Fitting a minibinder to a GYD domain-containing protein

The site on this GYD domain-containing protein from Pseudomonadota posed a mixed chemical problem: a binder had to cover a surface rich in alanine, glycine and methionine while accommodating the charged side chains around it.

Target sequence: MALETYLVQVAFTAEAMAGLVKHPENRLSSMIPIVEKMGGKFIGSWISFGEYDSIAVIEMPDHVHIKAFSMAAMAGGGLRHFHITPMISFEKGVEAMKLAGSLAYQAPQED

The starting binder, with 76 residues and two helices facing the target: GPEEELEEVLEVLKEVAEFFGKFYEDEIEEIVEKAAEEAGGKLSEEEKEEIRRRKREELKERNEAALKAARPLLSS

Folding the sequences together gives this model.
């Protein structure tokens, strides 16, 4: 069964980040088996710059699974934002481009 | 069946909440530290523990509410 791919961006509360600065650790290894238990796959994660503190790329069975994951994460605490961007492969993007081209307005010819 | 699959997903969602709850524990300690500073060092260990207990209870209630709300969406 094909998995869907998501870019996940999270921002910690100031207090949670202060705690991480006092006791630095990578807690991420514990999330890998949890994502797998949901039928997903953990692709990777990174510390990010700007508005969000961390990003991850994960695969999940569908939109309901990733949304439920985000709801549980927000309820668990320490986060002020959890943003989900569904993504498609470039190959599927090409399919979308071809569909858009078949619908495009064709300008009148000057000849 | 469908009910067993639902309970499995709900159990995993509890694990997700517990994972992020560790970040909330860090937040609780910052809240306690700030409260002690605002009290000028007059916050007893018993008062600090009451703050922790209250915050953990709020977290438990929030997690339970989220799981209760999620159940009908996952079962349909």
């Amino acid at each position: 069964m094909a998995l869907e791919t998501y870019l996940v961006q999270v921002a910690f509360t100031a207090e949670a980040m202060a705690g991480l600065v006092k006791h630095p650790e990578n807690r991420l290894s514990s999330m890998i088996p949890i994502v797998e238990k949901m039928g997903g796959k953990f692709i990777g994660s990174w510390i990010s710059f700007g508005e969000y503190d961390s990003i991850a790329v994960i695969e999940m069975p569908d939109h309901v699974h990733i949304k439920a994951f985000s709801m549980a994460a927000m309820a668990g605490g320490g986060l002020r934002h959890f943003h989900i961007t569904p993504m498609i492969s470039f190959e599927k993007g090409v399919e979308a481009m071809k569909l858009a081209g078949s619908l495009a307005y064709q300008a009148p010819q000057e000849d | 069946g469908p009910e067993e699959e639902l309970e499995e997903v709900l159990e995993v969602l509890k694990e997700v909440a517990e994972f992020f709850g560790k970040f909330y524990e860090d937040e609780i300690e910052e809240i306690v530290e700030k409260a002690a500073e605002e009290a000028g060092g007059k916050l007893s260990e018993e008062e600090k523990e009451e703050i922790r207990r209250r915050k953990r209870e709020e977290l438990k209630e929030r997690n339970e509410a989220a799981l209760k709300a999620a159940r009908p969406l996952l079962s349909s």

All structures and effects on binding described here were computed predictions, not laboratory measurements. Each round altered the working design, the best so far, and only improvements were carried forward.

Round 1 made V12A, and predicted affinity improved. Binder Val12, on the first helix, had touched target Lys37 and Met38. Alanine kept only Lys37, while binder Val9 took up Met38 and binder Leu74 reached target His65. The smaller side chain may have let the helices settle better, and it was kept.

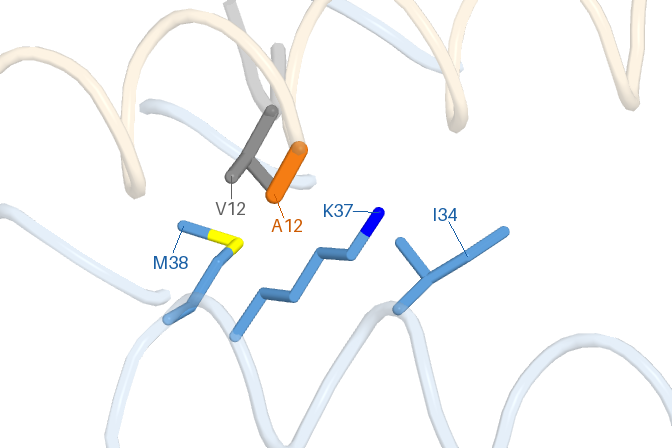
V12A beside target Ile34, Lys37 and Met38, with the old side chain gray, the new one orange and target residues blue. Dashes in these pictures mark polar contacts in a single prediction; the discussion ignores those that don't recur across predictions.

When F23Y+D26L+E30V was made in round 2, modelled recognition improved. Binder Leu26 traded aspartate's salt bridge with target Arg27 for contact with target Leu20 and His23. Binder Tyr23 stayed against target Phe12 and Leu20, while binder Val30 gave up a salt bridge to target Lys22. Nonpolar coverage may have outweighed the lost charge pairs. All three changes entered the working design.

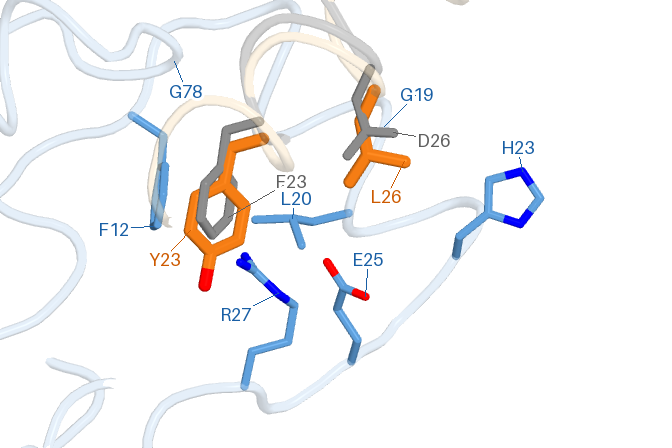
F23Y and D26L near target Phe12, Gly19, Leu20, His23 and Arg27.

The L13Y+Y24V+L74Q variant of round 3 was predicted to bind far worse. Binder Tyr13 added target Phe69 to leucine's contacts, binder Val24 still met target Gly77, and binder Gln74 lost target His65. Crowding by the new ring was possible, but no change was tested alone.

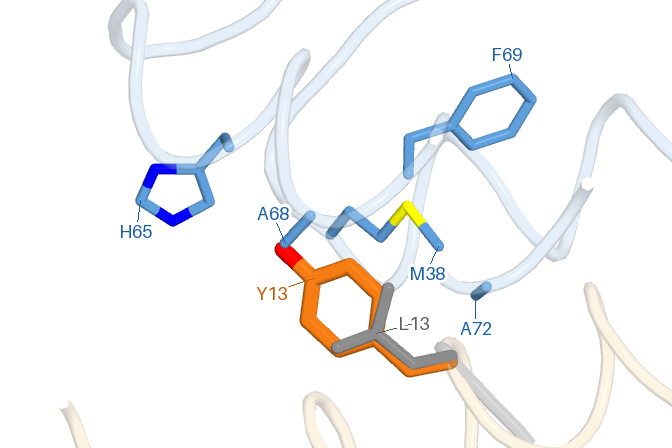
L13Y among target Met38, Ala68, Phe69 and Ala72.

Round 4 concerned F19L, and computed binding worsened sharply. Like binder Phe19, leucine lay against target Arg27 and Met31, and it even added Ser30. The loss suggested that the broad aromatic face supplied a fit that a branched side chain could not.

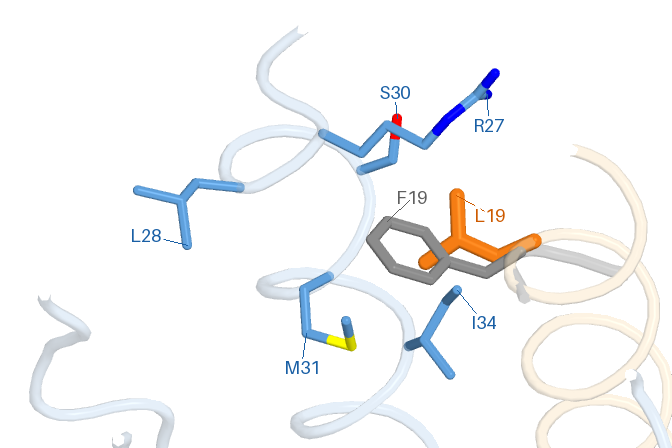
F19L beside target Arg27, Ser30 and Met31.

In round 5, F19D+K34N+L59Y left the binder with a far weaker predicted hold. Binder Asp19 formed a salt bridge with target Arg27 and a hydrogen bond to Ser30, but put charge against nonpolar Met31, plausibly a poor exchange for the ring. Binder Asn34 lost a salt bridge to target Glu15, while binder Tyr59 still touched target Gly76.

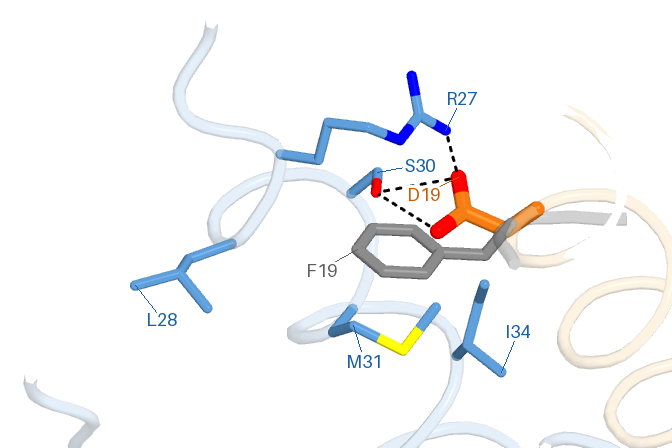
F19D beside target Arg27, Ser30 and Met31.

Round 6 made E27Y, and predicted affinity declined steeply. Tyrosine removed binder Glu27's like-charge pairing with target Glu15, but lost its hydrogen bond to target Thr13 and contact with Ala16. Binder Phe20 and Val30 also lost contacts, suggesting that the ring displaced the helix.

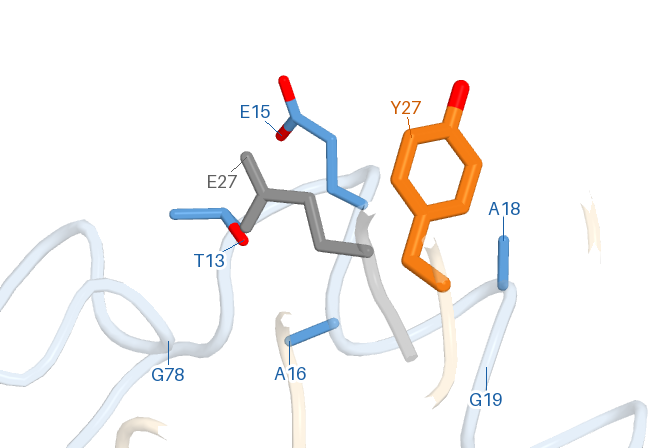
E27Y near target Thr13, Glu15 and Ala16.

With A17I+E27A+A70I in round 7, modelled recognition improved. Binder Ala27 fitted against target Glu15 and Ala16, shedding both the like charge and the Thr13 hydrogen bond. Where alanines had made little contact, binder Ile17 reached target Ala72, and binder Ile70 covered target Met71 and Ala72. Less repulsion and more nonpolar packing could both have helped, and this became the working design.

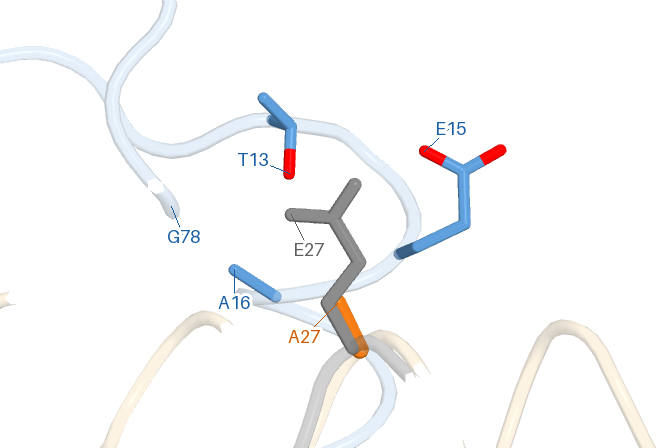
E27A near target Thr13, Glu15 and Ala16.

The V16E+N63R+L73R variant of round 8 was expected to bind far worse. It could not be placed reliably, so its contacts were unknown. Binder Val16 had rested on target Phe69, Ala72 and Ala73, and binder Leu73 on target Met71. Burying charges on such nonpolar surfaces would likely be costly.

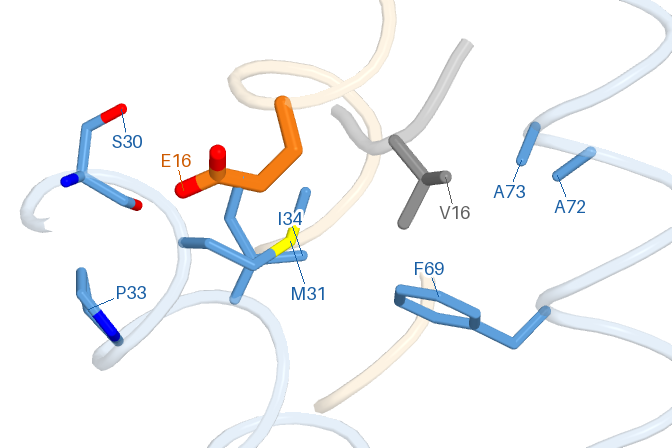
V16E laid onto the earlier design's pose, near target Phe69, Ala72 and Ala73.

Round 9 examined F19D+V30Y+E33Y, and computed binding fell greatly, again without a trustworthy arrangement. The changes removed the binder's Phe19 ring, enlarged the side chain facing target Glu15 and Ala18, and eliminated binder Glu33's salt bridge with target Lys22. Any could have contributed.

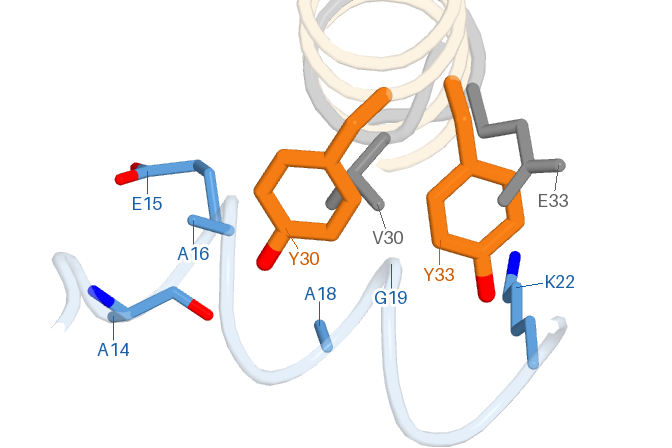
V30Y and E33Y laid onto the earlier design's pose, near target Glu15, Ala18 and Lys22.

In round 10, K34N left the predicted hold about as tight as before. Binder Lys34 only grazed target Glu15 at this stage, so asparagine, with no lasting contact, apparently sacrificed little. The working design retained lysine.

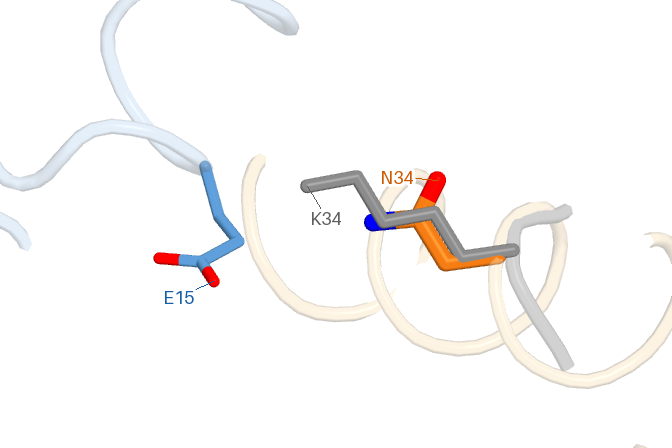
K34N near target Glu15.

Round 11 made Y23F+Y24F+A27D, and predicted affinity dropped sharply. Binder Phe23 gained target Ala16 and Gly78, while binder Phe24 only skimmed target Gly77. Binder Asp27 hydrogen-bonded to target Thr13 and the Ala16 backbone, but returned negative charge beside target Glu15. Repulsion and the cost of shedding water may have outweighed those bonds.

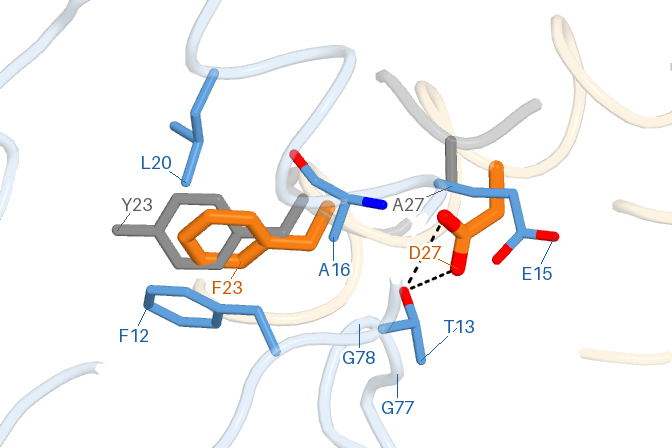
Y23F and A27D near target Phe12, Thr13, Glu15 and Ala16.

When Y24Q+K34Y+L73Y was made in round 12, modelled recognition deteriorated. Binder Gln24 added a hydrogen bond to the backbone of target Gly78, but binder Tyr34 scarcely reached the target and binder Tyr73 lost target Met71. Binder Leu59 and Arg62 also lost contacts, so the second helix may have sat less well.

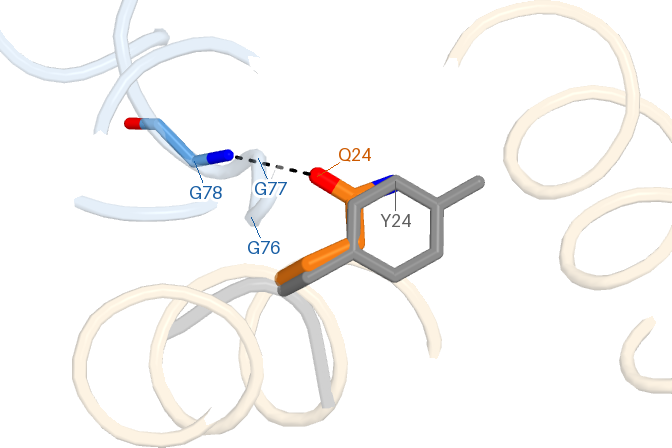
Y24Q beside target Gly76, Gly77 and Gly78.

The L13A variant of round 13 was predicted to bind about equally well. Alanine gave up most of binder Leu13's contact with target Met38, Ala68 and Ala72, but binder Leu74 met target His65 and Ala68, perhaps compensating. Leucine stayed at position 13.

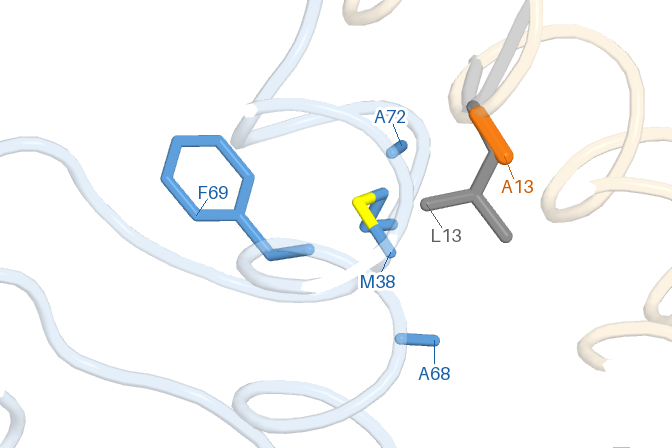
L13A among target Met38, Ala68 and Ala72.

Round 14 concerned E8R+Y24E+N63A, and computed binding improved. Binder Glu24 kept tyrosine's contact with target Gly77 and hydrogen-bonded to the Gly78 backbone, while binder positions 8 and 63 remained marginal. A carboxylate suits an exposed backbone amide, but glutamine had bonded there in a losing combination, so the contacts did not settle the cause. All three changes were kept.

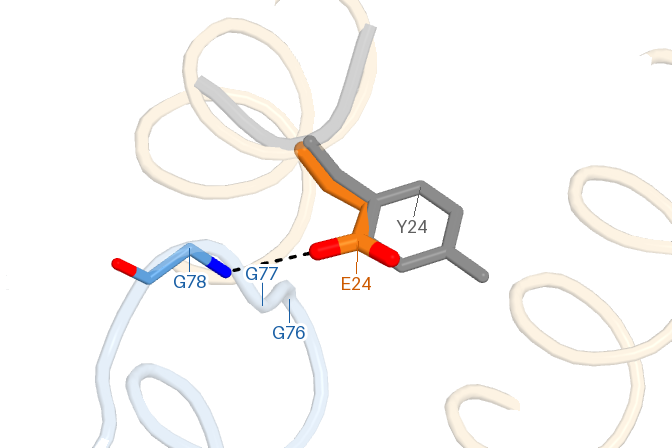
Y24E beside target Gly76, Gly77 and Gly78.

In round 15, Y23F+A27L+E33L left the predicted hold far weaker, with no dependable placement. The binder lost Tyr23's hydroxyl and Glu33's salt bridge to target Lys22, and leucine may have been too large where binder Ala27 had met target Glu15 and Ala16.

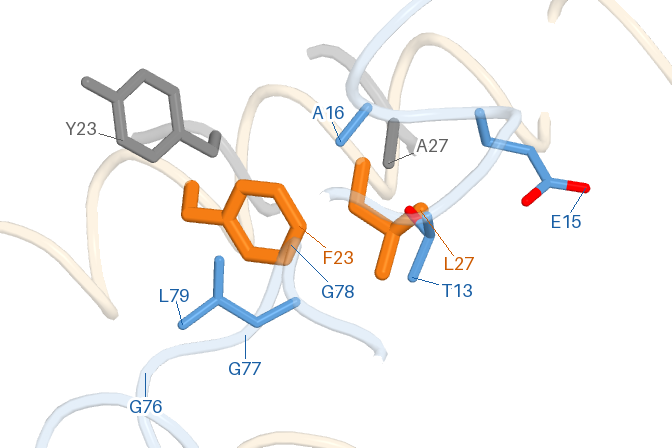
Y23F and A27L laid onto the earlier design's pose, near target Thr13, Glu15, Ala16 and Gly78.

Round 16 made E15Y+F20V+K22E, and predicted affinity declined greatly. Binder Val20 no longer reached target Met31 as phenylalanine had, and binder Tyr15 lost the salt bridge to target Lys37. A new bridge from binder Glu22 to target Arg27 apparently could not compensate.

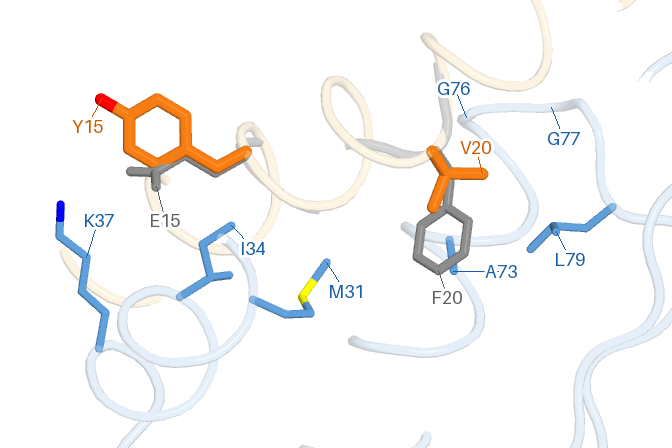
F20V and E15Y near target Met31, Ile34, Lys37 and Ala73.

With A27V+K34Y+L73M in round 17, modelled recognition deteriorated severely. Binder Val27 kept alanine's partners, but nearby binder Val30 and Ile31 lost contacts, hinting that even modest bulk wedged the helix outward. Binder Tyr34 also lacked the salt bridge that lysine now made with target Glu15, although binder Met73 added target Val64 and Lys67.

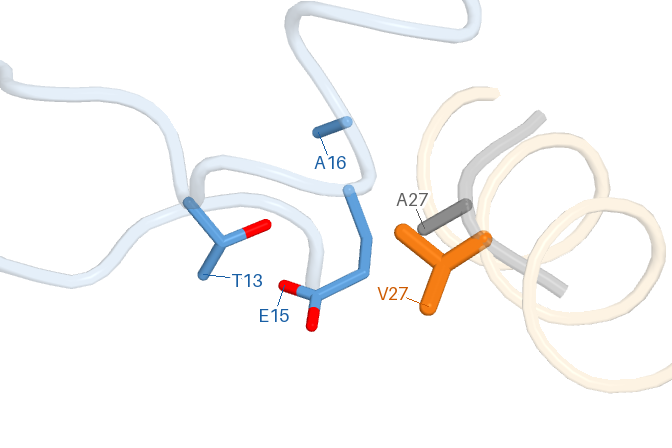
A27V beside target Thr13, Glu15 and Ala16.

The E15D+L26S+A66L variant of round 18 was expected to bind far worse. Binder Asp15 preserved the bridge to target Lys37, but binder Ser26 abandoned target Leu20 and His23. Binder Leu66 settled on target Met71, Ala72 and Ala75, while binder Leu73 lost Met71. Uncovering the patch beneath binder Leu26 was one plausible cause.

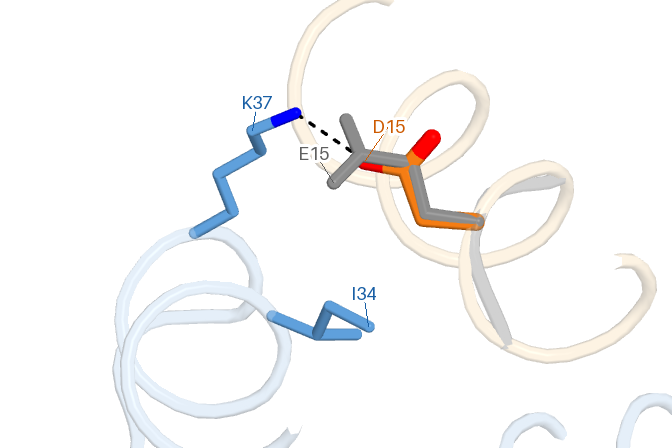
E15D beside target Ile34 and Lys37.

Round 19 examined A12W, and computed binding worsened. Binder Trp12 touched target Met38 as well as Lys37, as valine once had, while binder Phe19 lost a backbone hydrogen bond with target Arg27. Both larger residues thus fared worse than alanine, suggesting that close approach mattered here.

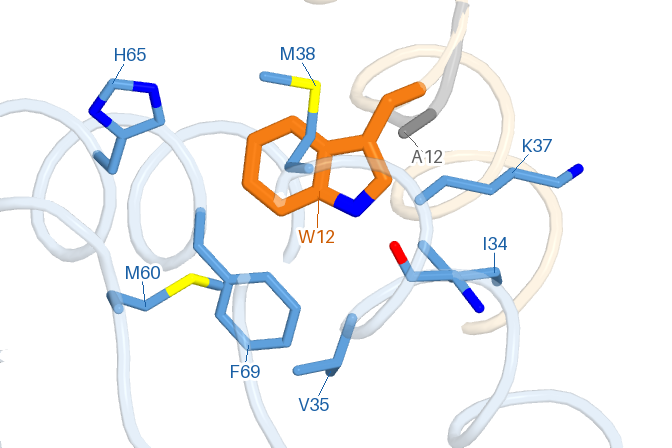
A12W near target Ile34, Lys37, Met38 and Phe69.

The best design overall emerged from round 14 and carried E8R+V12A+A17I+F23Y+Y24E+D26L+E27A+E30V+N63A+A70I. It was predicted to bind far better than the start, with a confidently modelled interface.

Final sequence: GPEEELERVLEALKEVIEFFGKYEELAIEVIVEKAAEEAGGKLSEEEKEEIRRRKREELKERAEAALKAIRPLLSS

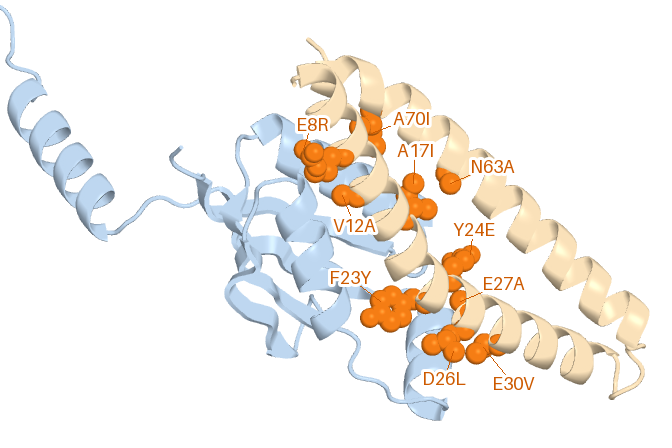
The whole final complex, with the target pale blue, the binder pale orange and side chains that differ from the start as orange spheres.

The predictions favored an interface carried by the binder's first helix, with nonpolar Val16 and aromatic Phe19 and Phe20 covering the region around target Met31, Phe69 and Ala73. Binder Tyr23 and Leu26 covered target Leu20, and binder Ile17, Ile70 and Leu73 extended the packing over target Met71 and Ala72. Around this core, binder Glu15 and Glu33 paired with target Lys37 and Lys22, and binder Glu24 bonded to the target's glycine loop.

They also favored alanine at binder positions 12 and 27, and disfavored bulk at either, negative charge at 27, charge on the nonpolar core, and smaller side chains at 19, 20 or 26. The evidence was firmest for keeping position 12 small, position 19 aromatic and position 27 free of tyrosine, since the other preferences rested on changes made together.